How an antibody Fv might hold a ferredoxin: questions and answers

The target is a ferredoxin from the cyanobacterium Stanieria, one of a family of small iron-sulfur proteins that carry electrons. The binder is an antibody Fv, a heavy and a light variable domain. Binder residues carry the prefix H: or L:, and target residues have none. Numbering runs sequentially along each chain. Every structure and every verdict below is a structure prediction model's opinion of the interface, not a laboratory measurement, so whether any of these designs really binds is unknown.

Target sequence: MTSIKFVKEDKEIIAANGANLREKALQNGIDIYTLRGKLVNCGGYGQCGTCIVEIVEGMENLSPKTLFEERKLKRKPDSYRLACQTLVNGAISVKTKP

Starting design: VH: QVQLVESGPEMRKPGESLKISCKTSGYTFTDYFIAWVRQLPGKGLQWMGIIYPGEGVIRYHPSVQGHVTMSTDSSLTTAYLQWSSLKASDTGIYYCARLGGPPGPGTDFYSWGQGTLVTVSS VL: DIQLTQSPDSLAVSLGERATINCKSSQSLIDDDTGNNLLAWYQHKSGQPPKLLFFWADLRASGVSDRFSGSGSGTDFTLTIDNLQAEDVALYYCQHVDPDSSNFGQGTKLEIK

A model of the two together, with the target as the first chain:
Amino acid sequence: MTSIKFVKEDKEIIAANGANLREKALQNGIDIYTLRGKLVNCGGYGQCGTCIVEIVEGMENLSPKTLFEERKLKRKPDSYRLACQTLVNGAISVKTKP
Amino acid sequence: QVQLVESGPEMRKPGESLKISCKTSGYTFTDYFIAWVRQLPGKGLQWMGIIYPGEGVIRYHPSVQGHVTMSTDSSLTTAYLQWSSLKASDTGIYYCARLGGPPGPGTDFYSWGQGTLVTVSS
Amino acid sequence: DIQLTQSPDSLAVSLGERATINCKSSQSLIDDDTGNNLLAWYQHKSGQPPKLLFFWADLRASGVSDRFSGSGSGTDFTLTIDNLQAEDVALYYCQHVDPDSSNFGQGTKLEIK
């Protein structure tokens, strides 16, 4: 079991190892999309890059960045991930809408 | 199957009020945006604004801000467009459209109503 | 408020030839967060609702012929229709897709020459 802390929302959730970060955020009422993102997101299929989050702590506990993430986030800090492409295997702290 | 059914044609005089409706079915009403788009005589499509019932978000194009009101009734899965005082220049066809959700087949303006003709004349 | 200007307003192209429609925005349509161009293309035939052709400028919608292509970035966008067919006669619109402002271009009428 792993802990996912959403720092802006001051919420902490418990998930099984390998949990998809986007799915767990949405299941727990965490608002990961801007209003624009709600209009144009891809539904987690890895096509749009709208589910951007910042990993504050625990980057080593995540699945490796996908090729899609590397392209979409190349101009962003290394701490940025796409929630739909991110599997959680240990404790992390996450900042939504960075 | 997603459907948007708009209320019937309306005839009014300048200064009168009007409320037209867009009844939706076939999807979860609060999960999608509703846009209003109009076509005035001799002109193309004009975006009037958008409403997101799930969060109560409303945005108007500046040209209609203060002149129209958008609203929804989630229990009736219906969106409304309302004027308190119509002008002759409001004459045109008014479309509602469900939009949003994943980019992919049929996202923006994917599901359209049939349009409501509004005629405003003396 | 973002304004979209299409060119030309009207064009006539022979069957089997290429039609080119341009859309220019008053501001960049690149979403800084994603790098996506927030621009869609629509086909509108009389008596039918508009049909989405492309979103994010160049991502083809389902059911859209590969004769159509979308390209461009930032402020300048192009819709291209190769091997023009009679069923392609329609009005074509570009649209900025954003919850705060989703203006259409003024439209381009495409006819068979």
């Amino acid at each position: 079991m792993t802990s996912i802390k959403f720092v802006k929302e001051d919420k902490e959730i418990i998930a099984a190892n390998g949990a998809n970060l986007r799915e767990k955020a949405l299941q727990n009422g965490i608002d990961i999309y801007t209003l624009r993102g709600k209009l144009v997101n891809c539904g987690g299929y890895g096509q749009c890059g709208t589910c951007i989050v910042e990993i504050v702590e625990g980057m080593e506990n995540l699945s490796p960045k996908t090729l899609f993430e590397e392209r979409k986030l190349k101009r962003k800090p290394d701490s940025y991930r796409l929630a739909c492409q991110t599997l959680v295997n240990g404790a992390i702290s996450v900042k939504t809408k960075p | 199957q997603v459907q948007l059914v708009e209320s019937g044609p309306e005839m009014r005089k300048p200064g009168e009020s009007l409320k037209i409706s867009c009844k939706t079915s076939g999807y979860t009403f609060t999960d999608y945006f509703i846009a209003w788009v109009r076509q005035l005589p001799g002109k193309g499509l004009q975006w009037m604004g958008i409403i997101y019932p799930g969060e109560g978000v409303i945005r108007y194009h500046p040209s209609v801000q203060g002149h129209v009101t958008m609203s929804t009734d989630s229990s009736l899965t219906t969106a409304y467009l309302q004027w308190s005082s119509l002008k002759a220049s409001d004459t045109g066809i008014y479309y509602c459209a469900r939009l949003g959700g994943p980019p992919g087949p049929g996202t923006d303006f994917y599901s359209w109503g049939q349009g409501t003709l509004v005629t405003v004349s003396s | 408020d973002i304004q979209l200007t299409q060119s030309p307003d009207s064009l006539a192209v022979s069957l089997g030839e290429r039609a080119t429609i341009n859309c220019k925005s008053s501001q960049s349509l690149i979403d800084d967060d994603t790098g996506n161009n927030l621009l869609a293309w629509y086909q509108h035939k009389s008596g039918q609702p508009p049909k989405l052709l492309f979103f994010w400028a160049d991502l083809r919608a389902s059911g859209v012929s590969d004769r159509f292509s979308g390209s461009g970035s930032g402020t300048d966008f192009t819709l291209t229709i190769d091997n023009l067919q009679a069923e392609d006669v329609a009005l074509y619109y570009c649209q900025h897709v954003d919850p705060d402002s989703s203006n259409f271009g003024q439209g381009t009428k495409l006819e068979i020459k």

How does the starting design sit? In the model, both chains meet on the target helix that carries Leu35, Arg36, Lys38, Leu39 and Val40. The heavy chain lays H:Phe33, H:Ile50, H:Val57 and H:Leu99 on its leucines, while H:Glu55 forms a salt bridge with Lys38. The light chain brings acids to basic residues: L:Asp31 and L:Asp98 pair with Arg36, and L:Asp33 pairs with Lys76. L:Trp56 rests on the loop around Cys42, Gln47 and Cys48. Each mutant below starts from the current lead, which at first is this design.

1. Problem: L:T34D/L:N36K changes two neighboring polar residues in CDR-L1 to charged ones. Does the loop accept an acid and a base here?
Solution: This mutant comes out far behind in the prediction, and the starting design stays the current lead. L:Thr34 packed against Gly49 and Thr50, with a backbone hydrogen bond to Lys72. The L:Asn36 side chain bonded to the backbone of Cys48 and to Lys72. With both mutations, the model no longer places either residue with confidence. L:Lys36 may repel Lys72, since both are positive, but the pair cannot be separated.

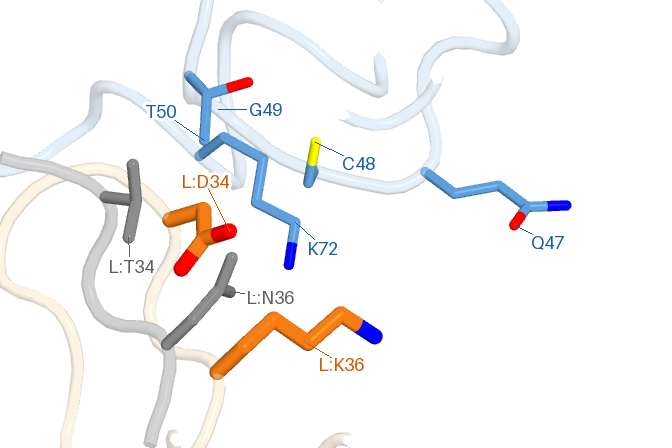
L:T34D/L:N36K near target residues Gln47, Cys48, Gly49, Thr50 and Lys72, with the old side chains gray, the new ones orange and the target's residues blue. The close-ups each come from a single predicted structure, whose polar contacts are dashed; a bond that most other predictions lack is treated as absent in the text.

2. Problem: L:V97Y puts a large aromatic ring in place of a small greasy side chain in CDR-L3. Is bigger better?
Solution: The mutant is inferior by the score, and the current lead is unchanged. L:Val97 packed on Leu39, whereas L:Tyr97 has no reliable placement. A likely reason is size: the ring may need more room than valine's site offers.

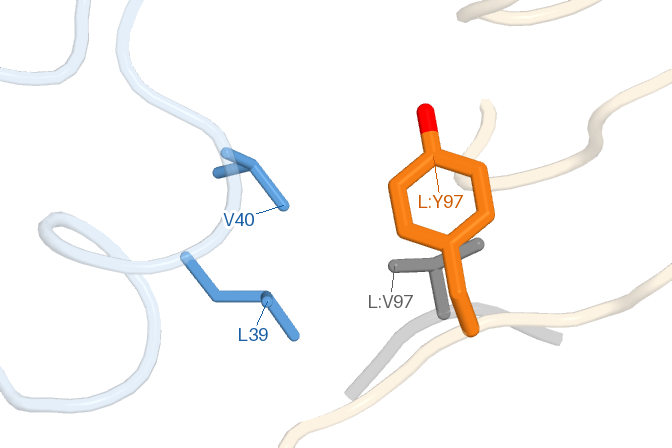
L:V97Y beside target residues Leu39 and Val40.

3. Problem: H:V57I/H:G106A adds a little nonpolar bulk at two places, one in CDR-H2 and one in CDR-H3. What do such small additions do?
Solution: The pair is computed to be favorable and becomes the current lead. H:Ile57 packs on Leu35 just as valine did. H:Gly106 had no steady contact with the target, while H:Ala106 lightly touches Cys42, Tyr45 and Gln47. The extra nonpolar surface may help, but the mutations came together, so neither can claim the gain.

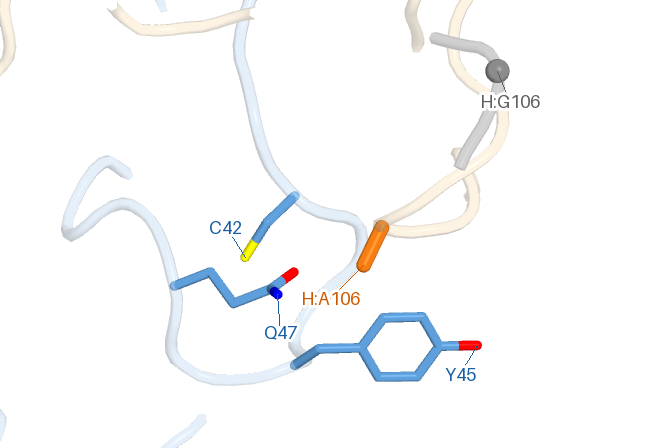
H:G106A near target residues Cys42, Tyr45 and Gln47, with the old binder laid onto the new pose.

4. Problem: H:F33N replaces an aromatic ring in CDR-H1 with a compact polar side chain. Can an amide do the ring's work?
Solution: It comes out far behind in the prediction, so the current lead stands. H:Phe33 packed across Leu35, Lys38 and Leu39, and H:Asn33 has no pose the model trusts. Asparagine is smaller and polar, probably a poor substitute for a greasy ring against two leucines.

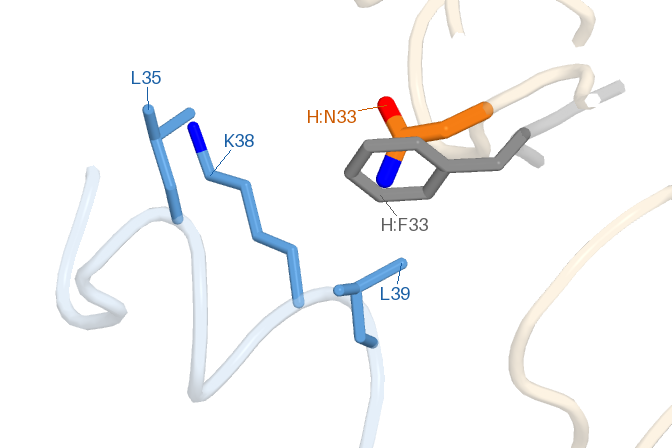
H:F33N facing target residues Leu35, Lys38 and Leu39.

5. Problem: H:P103L exchanges a rigid proline in CDR-H3 for a flexible greasy side chain. Does it find something to hold?
Solution: It does, yet the mutant is computed to be neither favorable nor unfavorable, and the current lead is kept. H:Pro103 only grazed Arg22 and Gly43, while H:Leu103 packs on Leu26. Nearby, H:Pro105 now packs on Gly43 and H:Thr107 on Cys42. The contacts do not explain why these additions bring no advantage.

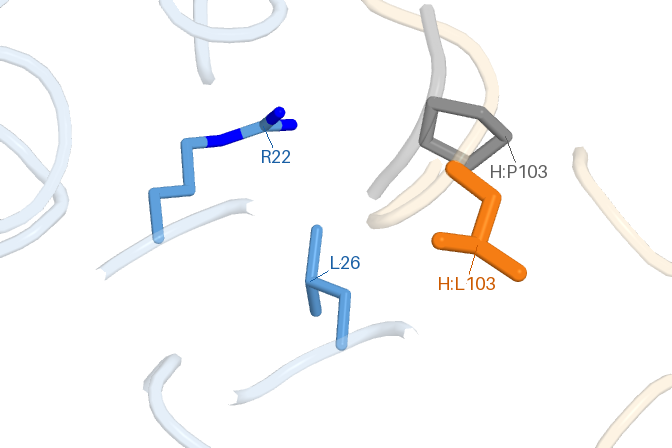
H:P103L near target residues Arg22 and Leu26.

6. Problem: H:Y52R trades an aromatic residue in CDR-H2 for a long, positively charged one. How does the target respond?
Solution: By the score this mutant is inferior, and the current lead remains. Both H:Tyr52 and H:Arg52 pack on Lys38, so that contact survives. However, arginine sets a positive charge beside a positive lysine, which is probably unwelcome. Elsewhere, the backbone-to-backbone hydrogen bond between H:Gly101 and Lys38 is lost.

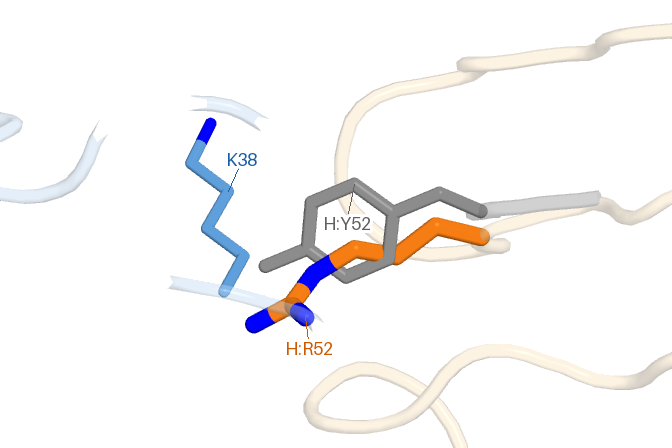
H:Y52R beside target residue Lys38.

7. Problem: H:F33S returns to the CDR-H1 aromatic, this time with a very small hydroxyl side chain. What happens when so little is left?
Solution: The mutant is computed to be strongly unfavorable, and the current lead does not move. The packing of H:Phe33 on Leu35, Lys38 and Leu39 has no counterpart, because H:Ser33 is not placed with confidence. Serine is likely too small and too polar to cover that greasy patch.

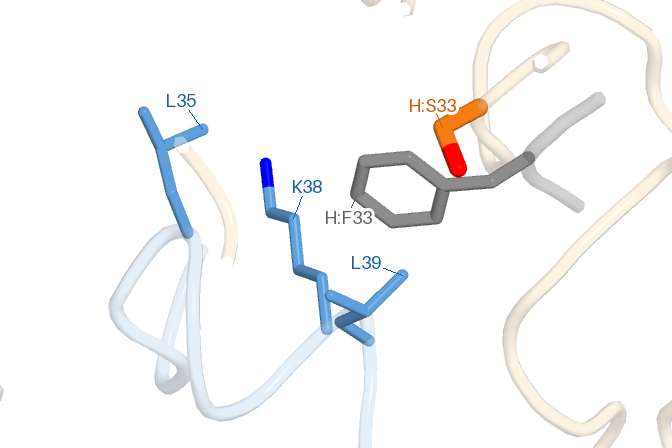
H:F33S facing target residues Leu35, Lys38 and Leu39.

8. Problem: H:P103I tries a branched greasy side chain at the CDR-H3 proline. Does the branching matter?
Solution: The mutant finishes level with the current lead in the prediction and is not carried forward. H:Pro103 touched Arg22 and Gly43 lightly, and H:Ile103 touches Leu26 just as lightly. One faint contact replacing another may be why little changes.

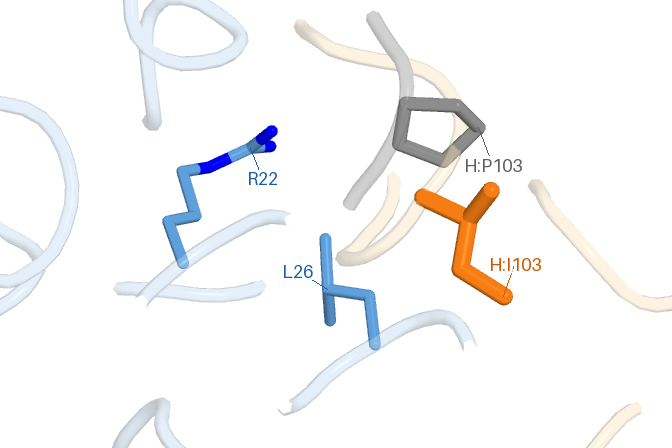
H:P103I near target residues Arg22 and Leu26.

9. Problem: H:E55D keeps the negative charge in CDR-H2 but shortens the side chain by one carbon. Is charge alone enough?
Solution: The shorter acid comes out behind in the prediction, leaving the current lead in place. H:Glu55 made a salt bridge with Lys38, despite lying close to the like charge of Asp31. H:Asp55 only grazes Lys38. The lost reach probably costs the salt bridge.

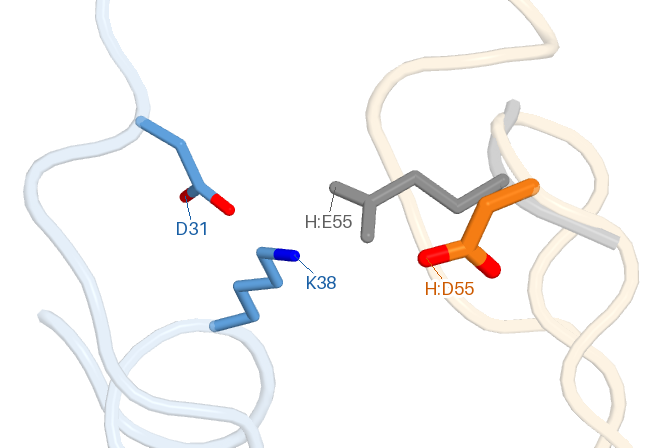
H:E55D between target residues Asp31 and Lys38.

10. Problem: L:P99K puts a long, positively charged chain where CDR-L3 has a compact proline. Will this surface take it?
Solution: This one is inferior by a wide margin in the score, and the current lead holds. L:Pro99 packed on Leu35, Arg36 and Leu39, but L:Lys99 has no dependable position. Its positive charge would come near that of Arg36, a plausible source of repulsion.

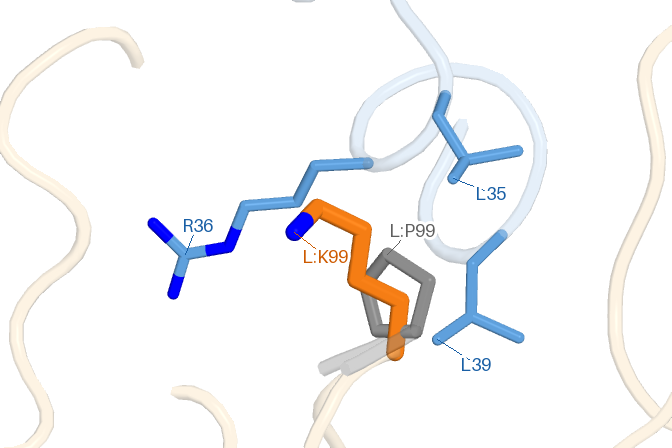
L:P99K near target residues Leu35, Arg36 and Leu39.

11. Problem: L:P99L keeps the same CDR-L3 position greasy but gives up the proline ring. Is greasiness all that counts?
Solution: The mutant is computed to be unfavorable, and the current lead stays. L:Leu99 still packs on Leu35 and Leu39 but loses Arg36. Around it, L:Leu38 also lets go of Arg36, and L:Val97 lets go of Leu39. Proline's compact, rigid shape may suit the spot better than a flexible chain.

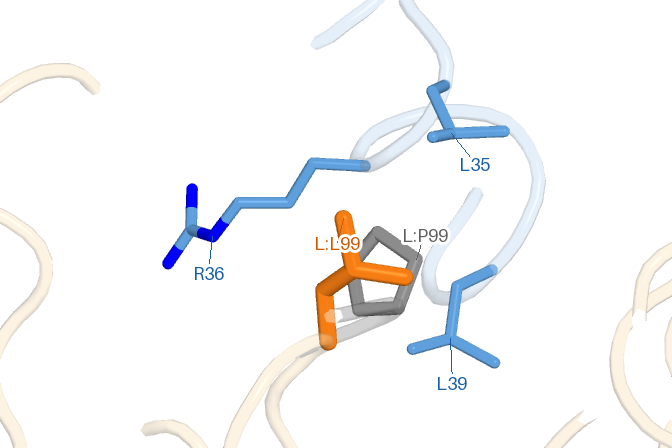
L:P99L near target residues Leu35, Arg36 and Leu39.

12. Problem: H:F109S removes a large aromatic ring near the end of CDR-H3 and leaves a small polar residue. What is the ring worth?
Solution: The mutant is superior by the score and becomes the current lead. H:Phe109 packed on Cys42, and H:Ser109 makes no steady contact with the target. Meanwhile, the backbone of H:Pro103 gains a hydrogen bond to Arg22. That bond may offset the lost packing, though the contacts do not fully explain the gain.

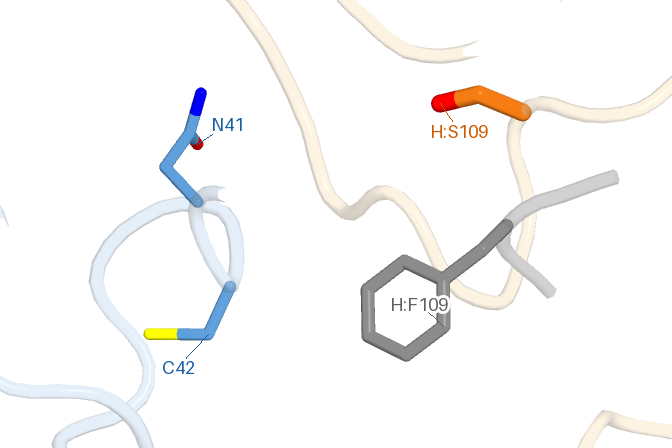
H:F109S near target residues Asn41 and Cys42.

13. Problem: H:P102E/L:F55L places an acid in CDR-H3 and trims an aromatic residue in the light-chain framework. How does the pair fare?
Solution: It comes out behind in the prediction, so the current lead is retained. H:Pro102 packed on Lys38, with a backbone hydrogen bond to Arg22. H:Glu102 keeps that bond, adds one to Asn41 and packs on Leu26 and Tyr33, but its charge lies close to that of Asp31. L:Phe55 packed on Val40, and L:Leu55 has no steady contact. L:Trp56 shifts from Cys42 to Val40 and Thr50, while H:Pro105 loses Tyr45 and L:Leu38 loses Val40. Repulsion from Asp31 may contribute, but the two mutations cannot be told apart.

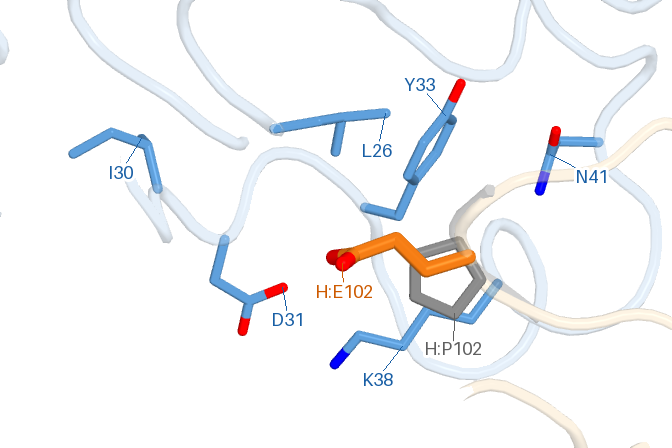
H:P102E near target residues Leu26, Ile30, Asp31, Tyr33, Lys38 and Asn41.

14. Problem: H:F33Y/L:P99Y adds a hydroxyl to the CDR-H1 ring and puts a tyrosine at the CDR-L3 proline. Do two tyrosines serve?
Solution: The pair is computed to be highly unfavorable, and the current lead persists. H:Phe33 packed on Leu35, Lys38 and Leu39, and L:Pro99 on Leu35, Arg36 and Leu39. Neither tyrosine is placed with confidence. Added bulk where both chains share the two leucines is a possible cause, but which mutation does the harm stays open.

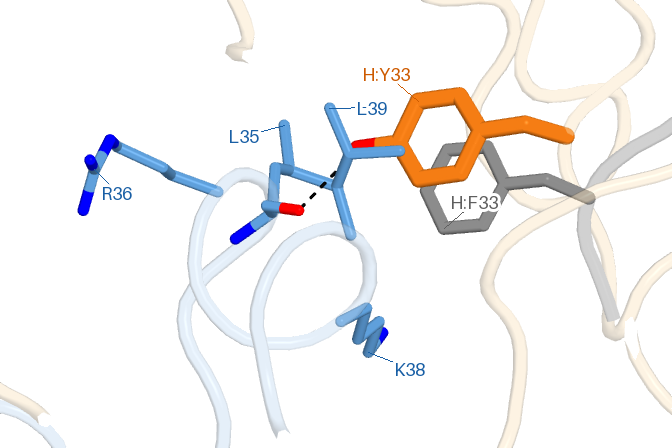
H:F33Y near target residues Leu35, Arg36, Lys38 and Leu39.

15. Problem: H:G101S gives a CDR-H3 glycine a small side chain. Can one hydroxymethyl group matter?
Solution: By the score the mutant is far inferior, and the current lead survives. The backbone of H:Gly101 bonded to the backbone of Lys38 and to Asn41, whereas H:Ser101 only brushes both. H:Ile50 and H:Leu99 also lose their packing on Leu39. New contacts from H:Arg59 to Leu35 and from L:Trp56 to Val40 do not make up for this. The added side chain probably crowds a tight spot.

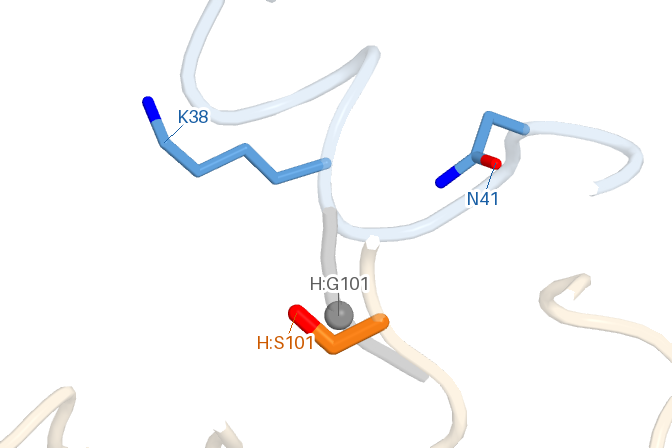
H:G101S near target residues Lys38 and Asn41.

16. Problem: H:F33N/L:N36L makes the CDR-H1 ring position polar and a polar CDR-L1 position greasy. What does this double swap do?
Solution: The mutant comes out behind in the prediction, and the current lead is unchanged. H:Asn33 merely touches Lys38 and Leu39 and no longer reaches Leu35. L:Leu36 still packs on Cys48 but has lost the hydrogen bonds to Cys48 and Lys72, as expected of a side chain with no polar group. H:Ile50 leaves Leu39, and the salt bridge from L:Asp98 to Arg36 disappears. H:Tyr52 moves from Lys38 to Leu35, H:Glu55 packs on Lys38 and H:Pro102 on Leu26. The shares of blame cannot be divided.

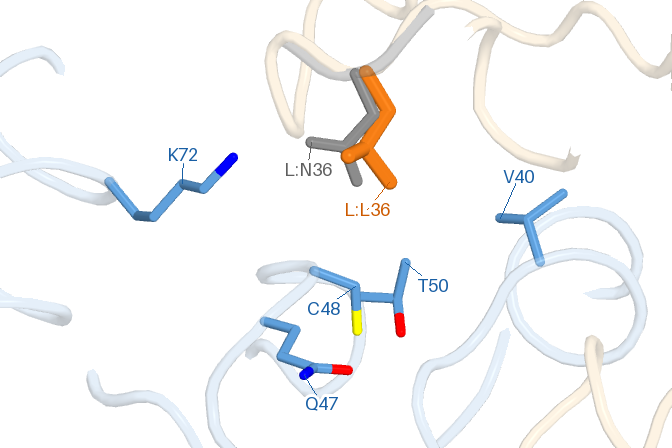
L:N36L near target residues Val40, Gln47, Cys48, Thr50 and Lys72.

17. Problem: L:L59F enlarges a greasy residue in CDR-L2 into an aromatic one. Does the edge of the interface have room for it?
Solution: The mutation is computed to be favorable and joins the current lead. L:Leu59 barely met Gln47, while L:Phe59 packs on it. The larger ring probably covers more of that side chain.

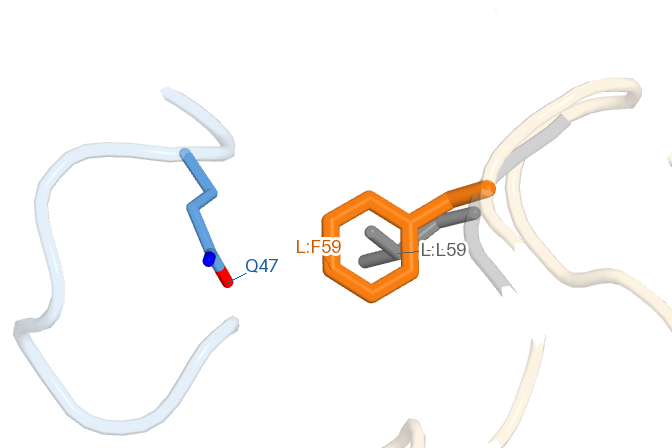
L:L59F beside target residue Gln47.

The overall best is therefore the lead carrying H:V57I/H:G106A/H:F109S/L:L59F, which comes out far ahead of the starting design in the prediction.

Final design: VH: QVQLVESGPEMRKPGESLKISCKTSGYTFTDYFIAWVRQLPGKGLQWMGIIYPGEGIIRYHPSVQGHVTMSTDSSLTTAYLQWSSLKASDTGIYYCARLGGPPGPATDSYSWGQGTLVTVSS VL: DIQLTQSPDSLAVSLGERATINCKSSQSLIDDDTGNNLLAWYQHKSGQPPKLLFFWADFRASGVSDRFSGSGSGTDFTLTIDNLQAEDVALYYCQHVDPDSSNFGQGTKLEIK

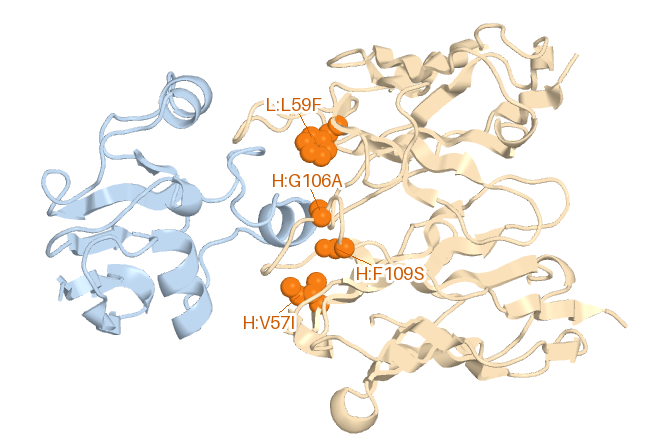
The whole final complex, with the target pale blue, the binder pale orange and the side chains that differ from the start shown as orange spheres.

What does this target want from a binder? The predictions favor a greasy, closely fitted center over Leu35 and Leu39. At H:33 that means phenylalanine: asparagine and serine each fall far behind alone, while tyrosine was tried only beside another mutation. At L:99 proline is preferred to leucine and, by more, to lysine. At L:97 valine is preferred to tyrosine.

Around this center, charge and reach matter. H:55 favors glutamate, long enough to pair with Lys38, and H:52 favors tyrosine over arginine. The light-chain acids at 31, 33 and 98 match Arg36 and Lys76, though none was itself mutated. H:101 favors glycine. L:34 and L:36 appear to suit the original threonine and asparagine, but they were changed only within pairs.

At the rim there is more freedom. H:103 tolerates proline, leucine or isoleucine, H:109 favors serine over phenylalanine, and L:59 favors phenylalanine over leucine. The predictions advise against small polar residues at H:33, positive charge beside Lys38 or Arg36, and extra bulk at H:101 or L:97. They also show that more contacts do not guarantee a better result.